# Editing a helical minibinder against Prevotella brunnea ferritin

Target, ferritin from Prevotella brunnea: MNISKKMQDAFNKQIIAEFWSSNLYMGMAFWLRQHGWRGFSDWMYRQSQEERGHALDMASYVLSRGGEVKMTAIENVPADWKGPEDIFEATFKHEQEVTSLINKLADVADEEKDRASQNFIAKYIDEQVEEESSVSEILDLFRQLPDHAISFIEKRLETQK

Starting minibinder, 65 residues: QTEAERRRRRRNGNLTEEELEAILRALLEYRRRRKDSSPKAVEMVQDIIEMVLEDIEEVRRRRRQ

Co-folded model of the target and the binder:
């Protein structure tokens, strides 16, 4: 049941990238709370928890396949923002980057002919489609509605499951 | 001002009826343009419309008192 070295190394890079995402979203949540956007803050904090869950899920998978997980430094996480729209723009861009990384992880599984890893990764491919779509829709609201509507966008996100 | 106080002011809406009606008009136009796109986007906009309508009614009610 052992995972190949190449597959394990690719997962370890992805695990760190997921924790990096979690730290990015947590920092955004703190910035939003400090600047009076409690609803956007809570939403972003939930996103942070989701990314942490992805990292832990991948780490658990690697360990279950007899591999090693190595936790390394998380560096250069942006911390300064211009406002809620700026944050959602950065989030969308970051989700596109994560999609690229997940696709590369899937390519490694294909090269290694690792069917268990291919199956495990497929759910994250689907997740990224939904993540990009969700953030894009929120961002579209910021761009299409007058500035006075921002608090209504926030209120709607507070009630989102 | 604290973060909580700024947030409450934004959420409690110190918007005039005119400002709320302008937001409603923008939302209705947006929904009209997006009606055949994502069902989730249309649902989100509809929920926001209902919130704005509630605030319009509240402003009108306070004027009658």
């Amino acid at each position: 049941m052992n995972i190949s070295k190449k597959m394990q190394d690719a997962f370890n890079k992805q695990i760190i990238a997921e924790f990096w995402s979690s730290n990015l979203y947590m920092g955004m949540a703190f910035w939003l709370r400090q600047h009076g956007w409690r609803g956007f803050s809570d939403w972003m904090y939930r996103q942070s928890q989701e990314e942490r869950g992805h990292a832990l899920d991948m780490a658990s998978y690697v360990l279950s396949r007899g591999g090693e997980v190595k936790m390394t430094a998380i560096e250069n996480v942006p911390a300064d923002w211009k406002g809620p729209e700026d944050i959602f723009e950065a989030t969308f861009k970051h989700e596109q980057e994560v999609t690229s990384l997940i696709n590369k992880l899937a390519d490694v599984a294909d090269e290694e002919k690792d069917r268990a890893s291919q199956n495990f990764i497929a759910k994250y491919i689907d997740e990224q489609v939904e993540e990009e779509s969700s953030v894009s829709e929120i961002l579209d609201l910021f761009r299409q509605l007058p500035d006075h509507a921002i608090s209504f966008i926030e209120k709607r996100l507070e009630t989102q499951k | 001002q604290t973060e909580a106080e700024r947030r409450r002011r934004r959420r409690n809406g110190n918007l005039t009826e005119e400002e709320l009606e302008a937001i409603l008009r923008a939302l209705l136009e947006y929904r009209r343009r997006r009606k055949d796109s994502s069902p989730k986007a249309v649902e989100m906009v509809q929920d926001i419309i209902e919130m704005v309508l509630e605030d319009i009614e509240e402003v009108r009610r306070r004027r009658r008192q």

The site lay mainly on two target helices and their connecting loop. It offered nonpolar surface at Leu141, Leu145, Pro146 and Phe152, acidic side chains at Glu130, Glu137 and Asp140, and further polar partners in Gln144, His148 and Arg156. The binder's second helix ran past the loop toward Asp140, while its third stretched from Glu130 to Phe152.

All structures and binding outcomes here were computed rather than measured. Each trial was built on and compared with the current lead, initially the starting design.

## Trial 1: L20Y and A41Y

With L20Y and A41Y, predicted affinity fell. Binder Tyr20 rested on target Phe152, as the leucine had. Binder Tyr41 kept the alanine's contact with target Glu137, hydrogen-bonded to its backbone and reached Leu141. These added contacts did not explain the decline, although either ring may have been too bulky. Neither edit was kept.

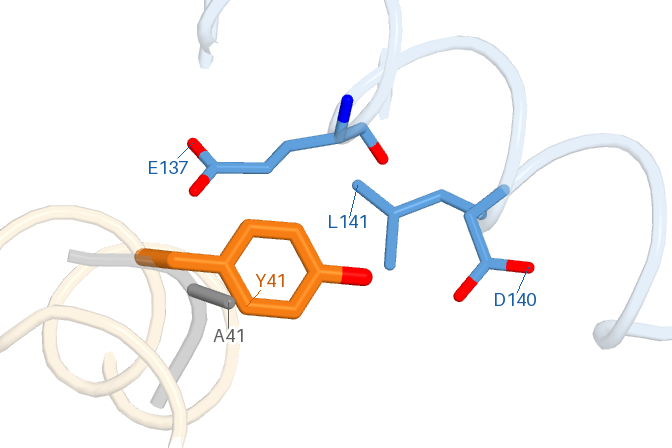
A41Y beside target Glu137, Asp140 and Leu141, with the old side chain gray, the new one orange and target residues blue. These views use one predicted model apiece and draw its polar contacts as dashes; the discussion ignores those that don't recur across predictions.

## Trial 2: L20Q and I23T

L20Q and I23T together lowered predicted affinity and were discarded. Binder Gln20 lost the leucine's contact with target Phe152. Binder Ile23 had nestled against target His148, Ala149 and Phe152; threonine still touched the latter two and hydrogen-bonded to His148. The new bond probably could not repay the loss of nonpolar cover around Phe152.

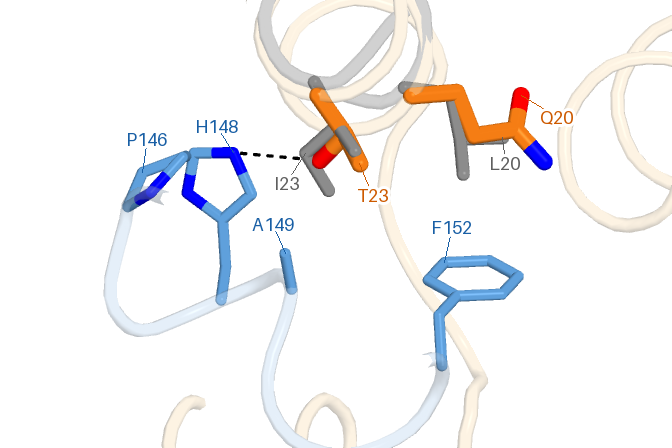
I23T and L20Q with target Pro146, His148, Ala149 and Phe152.

## Trial 3: R6H

R6H left predicted affinity about the same and was not adopted. Neither arginine nor histidine at this position in the binder's first helix touched the target steadily.

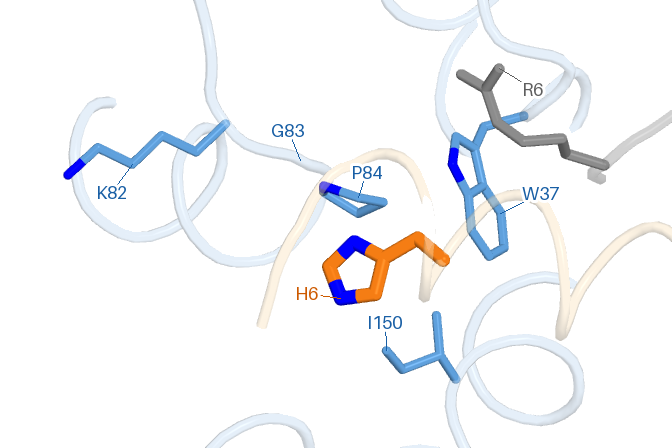
R6H, with the old binder overlaid on the new pose and target residues including Trp37 and Ile150.

## Trial 4: Y30N and M44Y

When Y30N was paired with M44Y, predicted affinity fell sharply. Binder Tyr30 had hydrogen-bonded to target Asp140 and lain against it, Leu141 and Gln144, whereas asparagine reached only Gln144. Binder Tyr44 kept the methionine's contact with target Arg156 but not Leu141. Both positions thus left Leu141, a plausible cause of the drop, and binder Arg33 also lost its bond to Gln144. The starting design remained the current lead.

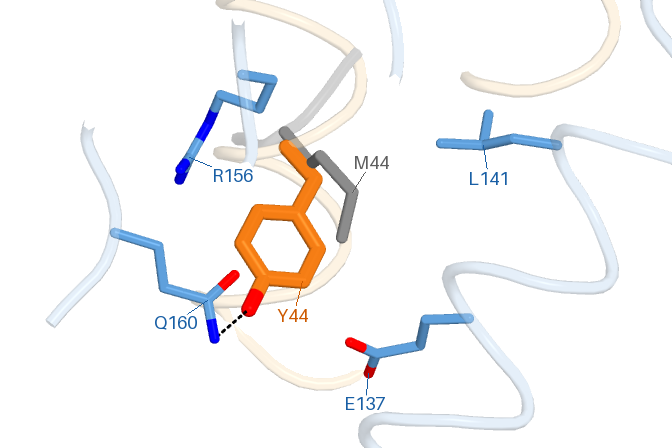
M44Y among target Glu137, Leu141, Arg156 and Gln160.

## Trial 5: A22E

A22E raised predicted affinity. Ala22, in the binder's second helix, had made no lasting target contact. The longer glutamate lay against target Pro146 and hydrogen-bonded to His148, which also gained a bond to the backbone of binder Glu19. The edit probably helped by engaging the target's loop without sacrificing an existing contact. This design became the current lead.

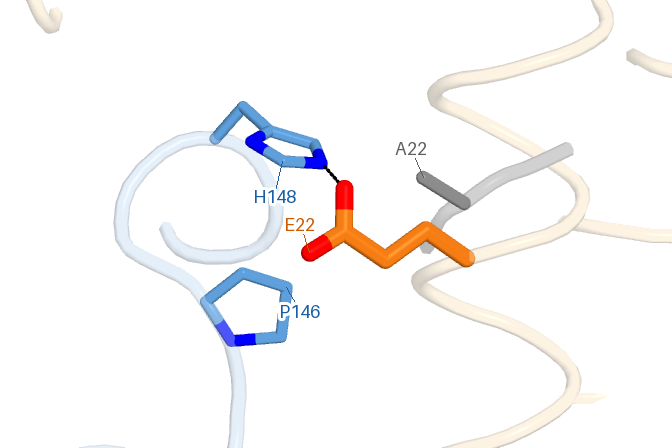
A22E next to target Pro146 and His148.

## Trial 6: V52W

After V52W, predicted affinity fell, so valine stayed. Both side chains, projecting from the binder's third helix, met target Phe152. The contacts gave no clear explanation, but tryptophan may have fitted poorly among the binder residues already surrounding that ring.

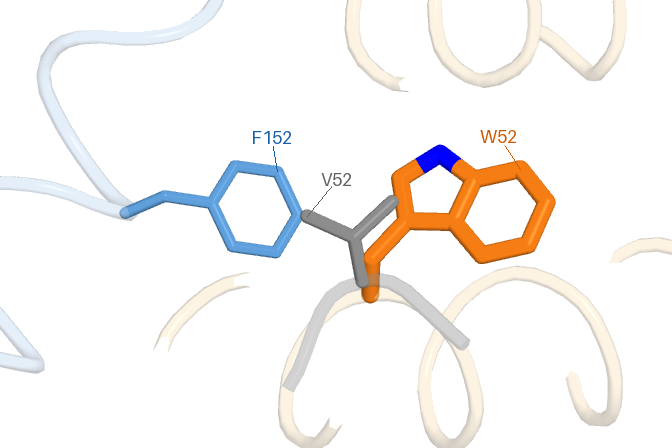
V52W beside target Phe152.

## Trial 7: A41R and M44W

Combining A41R with M44W brought a fall in predicted affinity, and both were dropped. Binder Arg41 added a salt bridge to target Glu137. Binder Trp44 retained target Leu141 and Arg156 and exchanged Glu137 for Leu157, while binder Glu19 stopped resting against target His148. The extra bulk may have shifted the binder enough to outweigh the new charge pair.

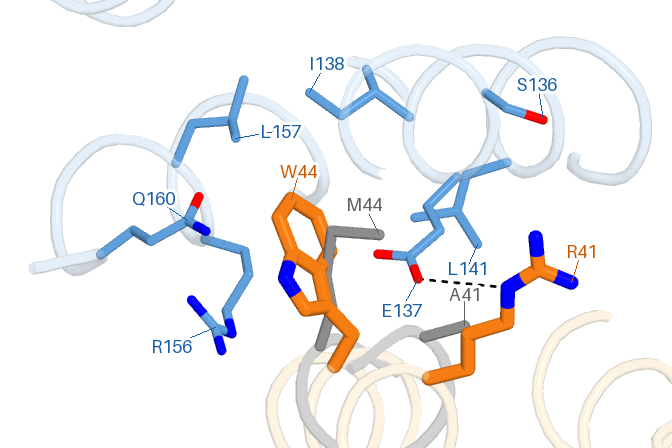
M44W and A41R with target residues including Glu137, Leu141, Arg156 and Leu157.

## Trial 8: E3R

With E3R, predicted affinity held roughly steady. Glu3, in the binder's first helix, had sat near the similarly charged target Asp147, and arginine found no stable partner. Any repulsion relieved was apparently minor, and the current lead stood.

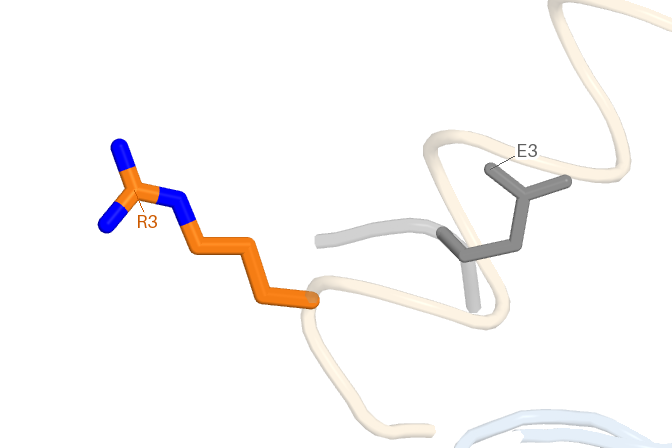
E3R, with the old binder overlaid on the new pose and no target residue close enough to draw.

## Trial 9: I23M and A41V

I23M and A41V produced a steep fall in predicted affinity and were not kept. Binder Met23 still met target His148, Ala149 and Phe152, and binder Val41 still met target Glu137. However, binder Glu22 lost its hydrogen bond to His148, and binder Met44 lost touch with Glu137. Altered shape at either position may have disturbed its neighbours, even though both edits preserved nonpolar chemistry.

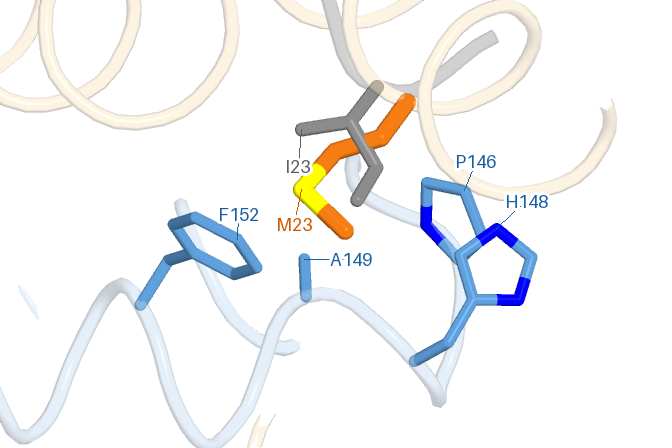
I23M with target Pro146, His148, Ala149 and Phe152.

## Trial 10: R33H and V52T

With R33H and V52T, predicted affinity fell, leaving the current lead in place. Binder His33 lost the arginine's hydrogen bond to target Gln144. Binder Thr52 still touched target Phe152, but binder Ile23 no longer did. Either histidine's shorter reach or threonine's hydroxyl beside a nonpolar patch could have been responsible.

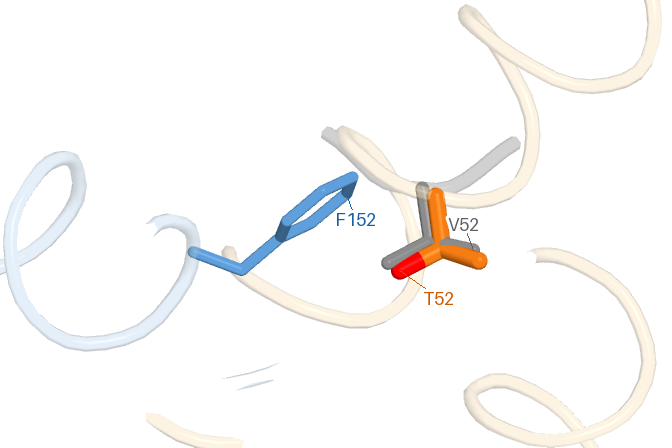
V52T next to target Phe152.

## Trial 11: R6A and Y30I

After R6A and Y30I, predicted affinity rose. Binder position 6 had no steady target contact before or after. Binder Tyr30 had lain against target Asp140, Leu141 and Gln144; isoleucine gave up Asp140 and reached Leu145. Binder Arg34 also gained a hydrogen bond to the backbone of target Glu137, although binder Glu19 lost its backbone bond to target His148.

A branched aliphatic side chain plausibly suited the target's neighbouring leucines, but neither edit was tested alone, so the gain belonged to the pair. Both joined A22E in the current lead.

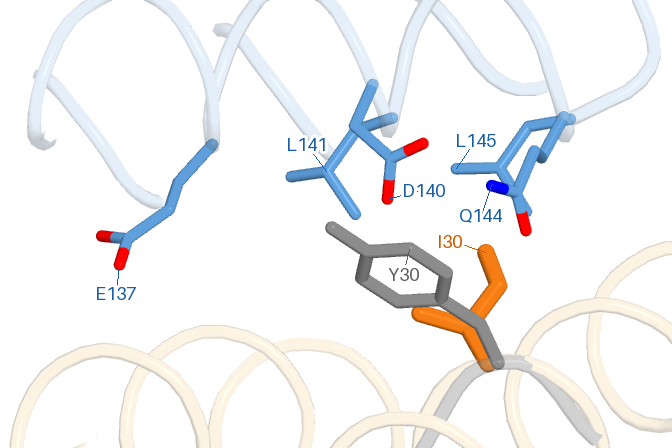
Y30I among target Glu137, Asp140, Leu141, Gln144 and Leu145.

## Trial 12: E19R and R34F

E19R and R34F lowered predicted affinity and were set aside. Binder Arg19 stayed against target His148 and added hydrogen bonding to it. Binder Phe34 only grazed target Asp140, giving up the arginine's salt bridge there and its bond to the Glu137 backbone. Losing a positive charge facing this acidic patch may have outweighed any gain at His148.

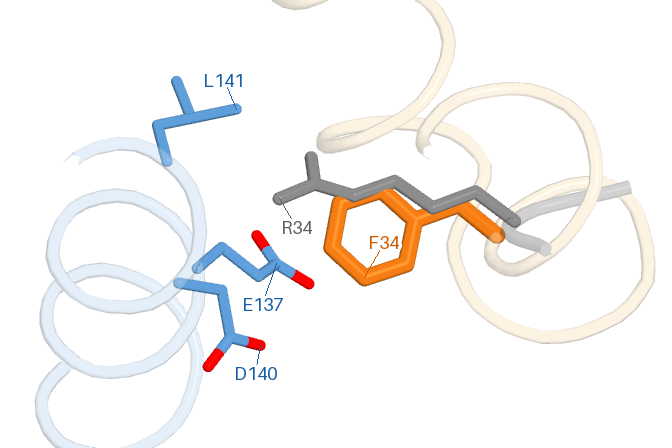
R34F with target Glu137, Asp140 and Leu141.

## Trial 13: E3R

E3R, now made on the updated current lead, left predicted affinity essentially unchanged. Neither side chain at binder position 3 engaged the target. A new contact between binder Asn12 and target Ser151 brought no evident benefit, and glutamate was retained.

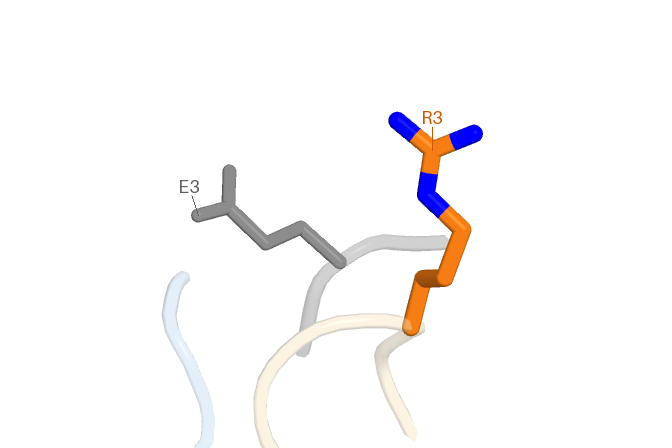
E3R, with no target residue near enough to be shown.

## Trial 14: E19D

E19D made little difference to predicted affinity and was not carried forward. Aspartate in the binder's second helix leaned on target His148 as glutamate had, suggesting that this contact tolerated a shorter acid.

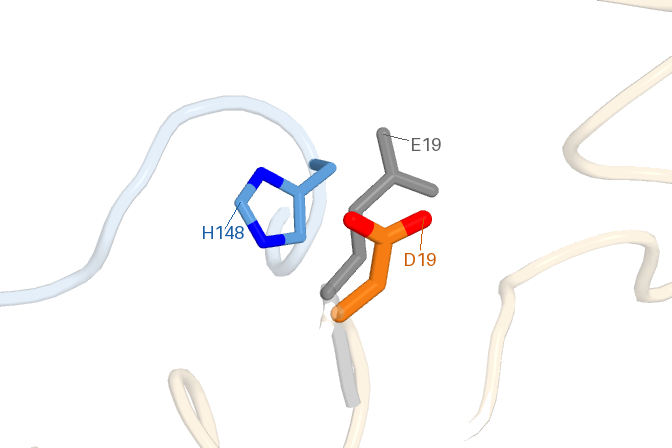
E19D beside target His148.

## Trial 15: A41R and M44E

With A41R and M44E, predicted affinity fell sharply. Binder Arg41 gained a salt bridge to target Glu137 and a hydrogen bond to Ser133. Binder Glu44 still touched target Arg156, but lost the methionine's contacts with Ile138 and Leu141 and brought a negative charge close to Glu137. Since A41R had fared less badly alongside tryptophan, repulsion and lost nonpolar contact at position 44 probably deepened the fall. Both edits were discarded.

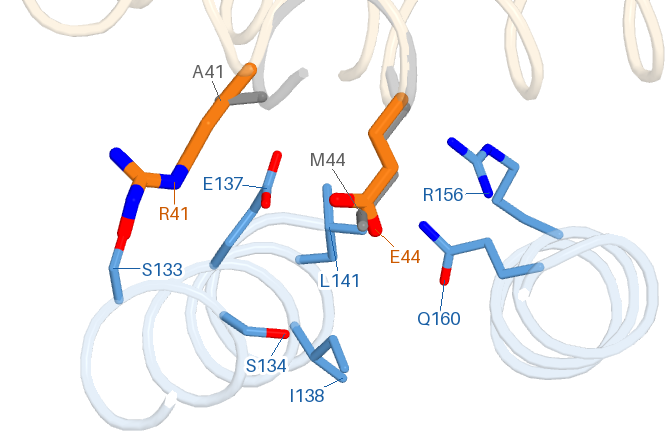
M44E and A41R with target residues including Ser133, Glu137, Ile138, Leu141 and Arg156.

## Trial 16: R10G

R10G kept predicted affinity about level. In the current lead, Arg10 of the binder's first helix had no persistent target contact. Glycine formed a backbone hydrogen bond to target Ser151, perhaps offset by its greater flexibility or by binder Glu3 approaching target Asp147. The edit was not adopted.

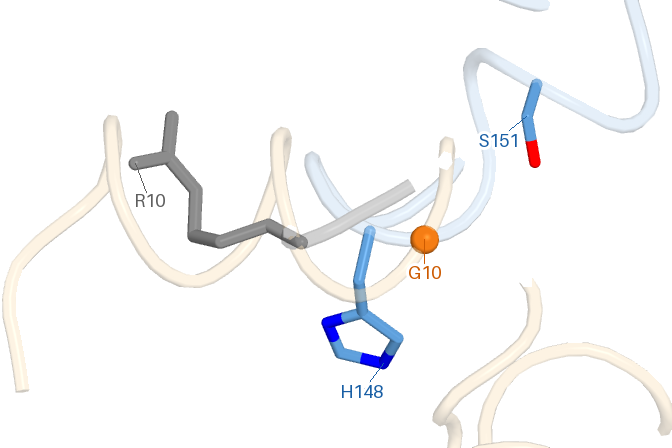
R10G near target His148 and Ser151, with the old binder overlaid on the new pose.

## The design carrying R6A, A22E and Y30I

The best design came from trial 11. Its predicted affinity was far above that of the start, and its interface was modelled with confidence.

Final sequence: QTEAEARRRRRNGNLTEEELEEILRALLEIRRRRKDSSPKAVEMVQDIIEMVLEDIEEVRRRRRQ

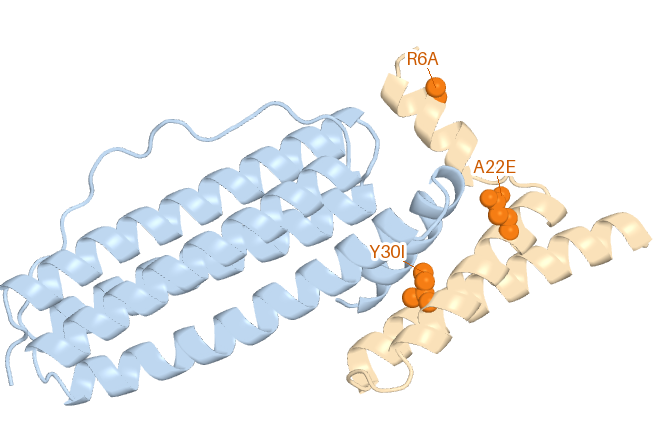
The whole final complex, with the target pale blue, the binder pale orange and side chains that differ from the start as orange spheres.

## What this target wants from a binder

The predictions favored closely fitted nonpolar side chains. Binder Leu20, Ile23, Ile48, Met51 and Val52 surrounded target Phe152, while binder Leu27, Ile30 and Met44 covered the patch formed by target Ile138, Leu141 and Leu145.

Around these, they favored long polar side chains: binder Glu22 at target Pro146 and His148, binder Arg33 at target Gln144, and binder Arg34 at target Glu137 and Asp140. Binder Lys40 and Asp47 formed salt bridges with target Glu130 and Arg156, respectively, but like positions 27, 48 and 51 they were never varied. Single edits at binder positions 3, 6, 10 and 19 mattered little.

The predictions disfavored tryptophan at binder position 52. They also went against designs that enlarged Ala41, replaced Met44 with an aromatic or acidic residue, altered Leu20 or Ile23, put small polar groups at 30 or 52, or removed Arg33 or Arg34, though all of that evidence came from paired edits. Overall, they favored adding polar contacts from unused positions while leaving the nonpolar fit intact.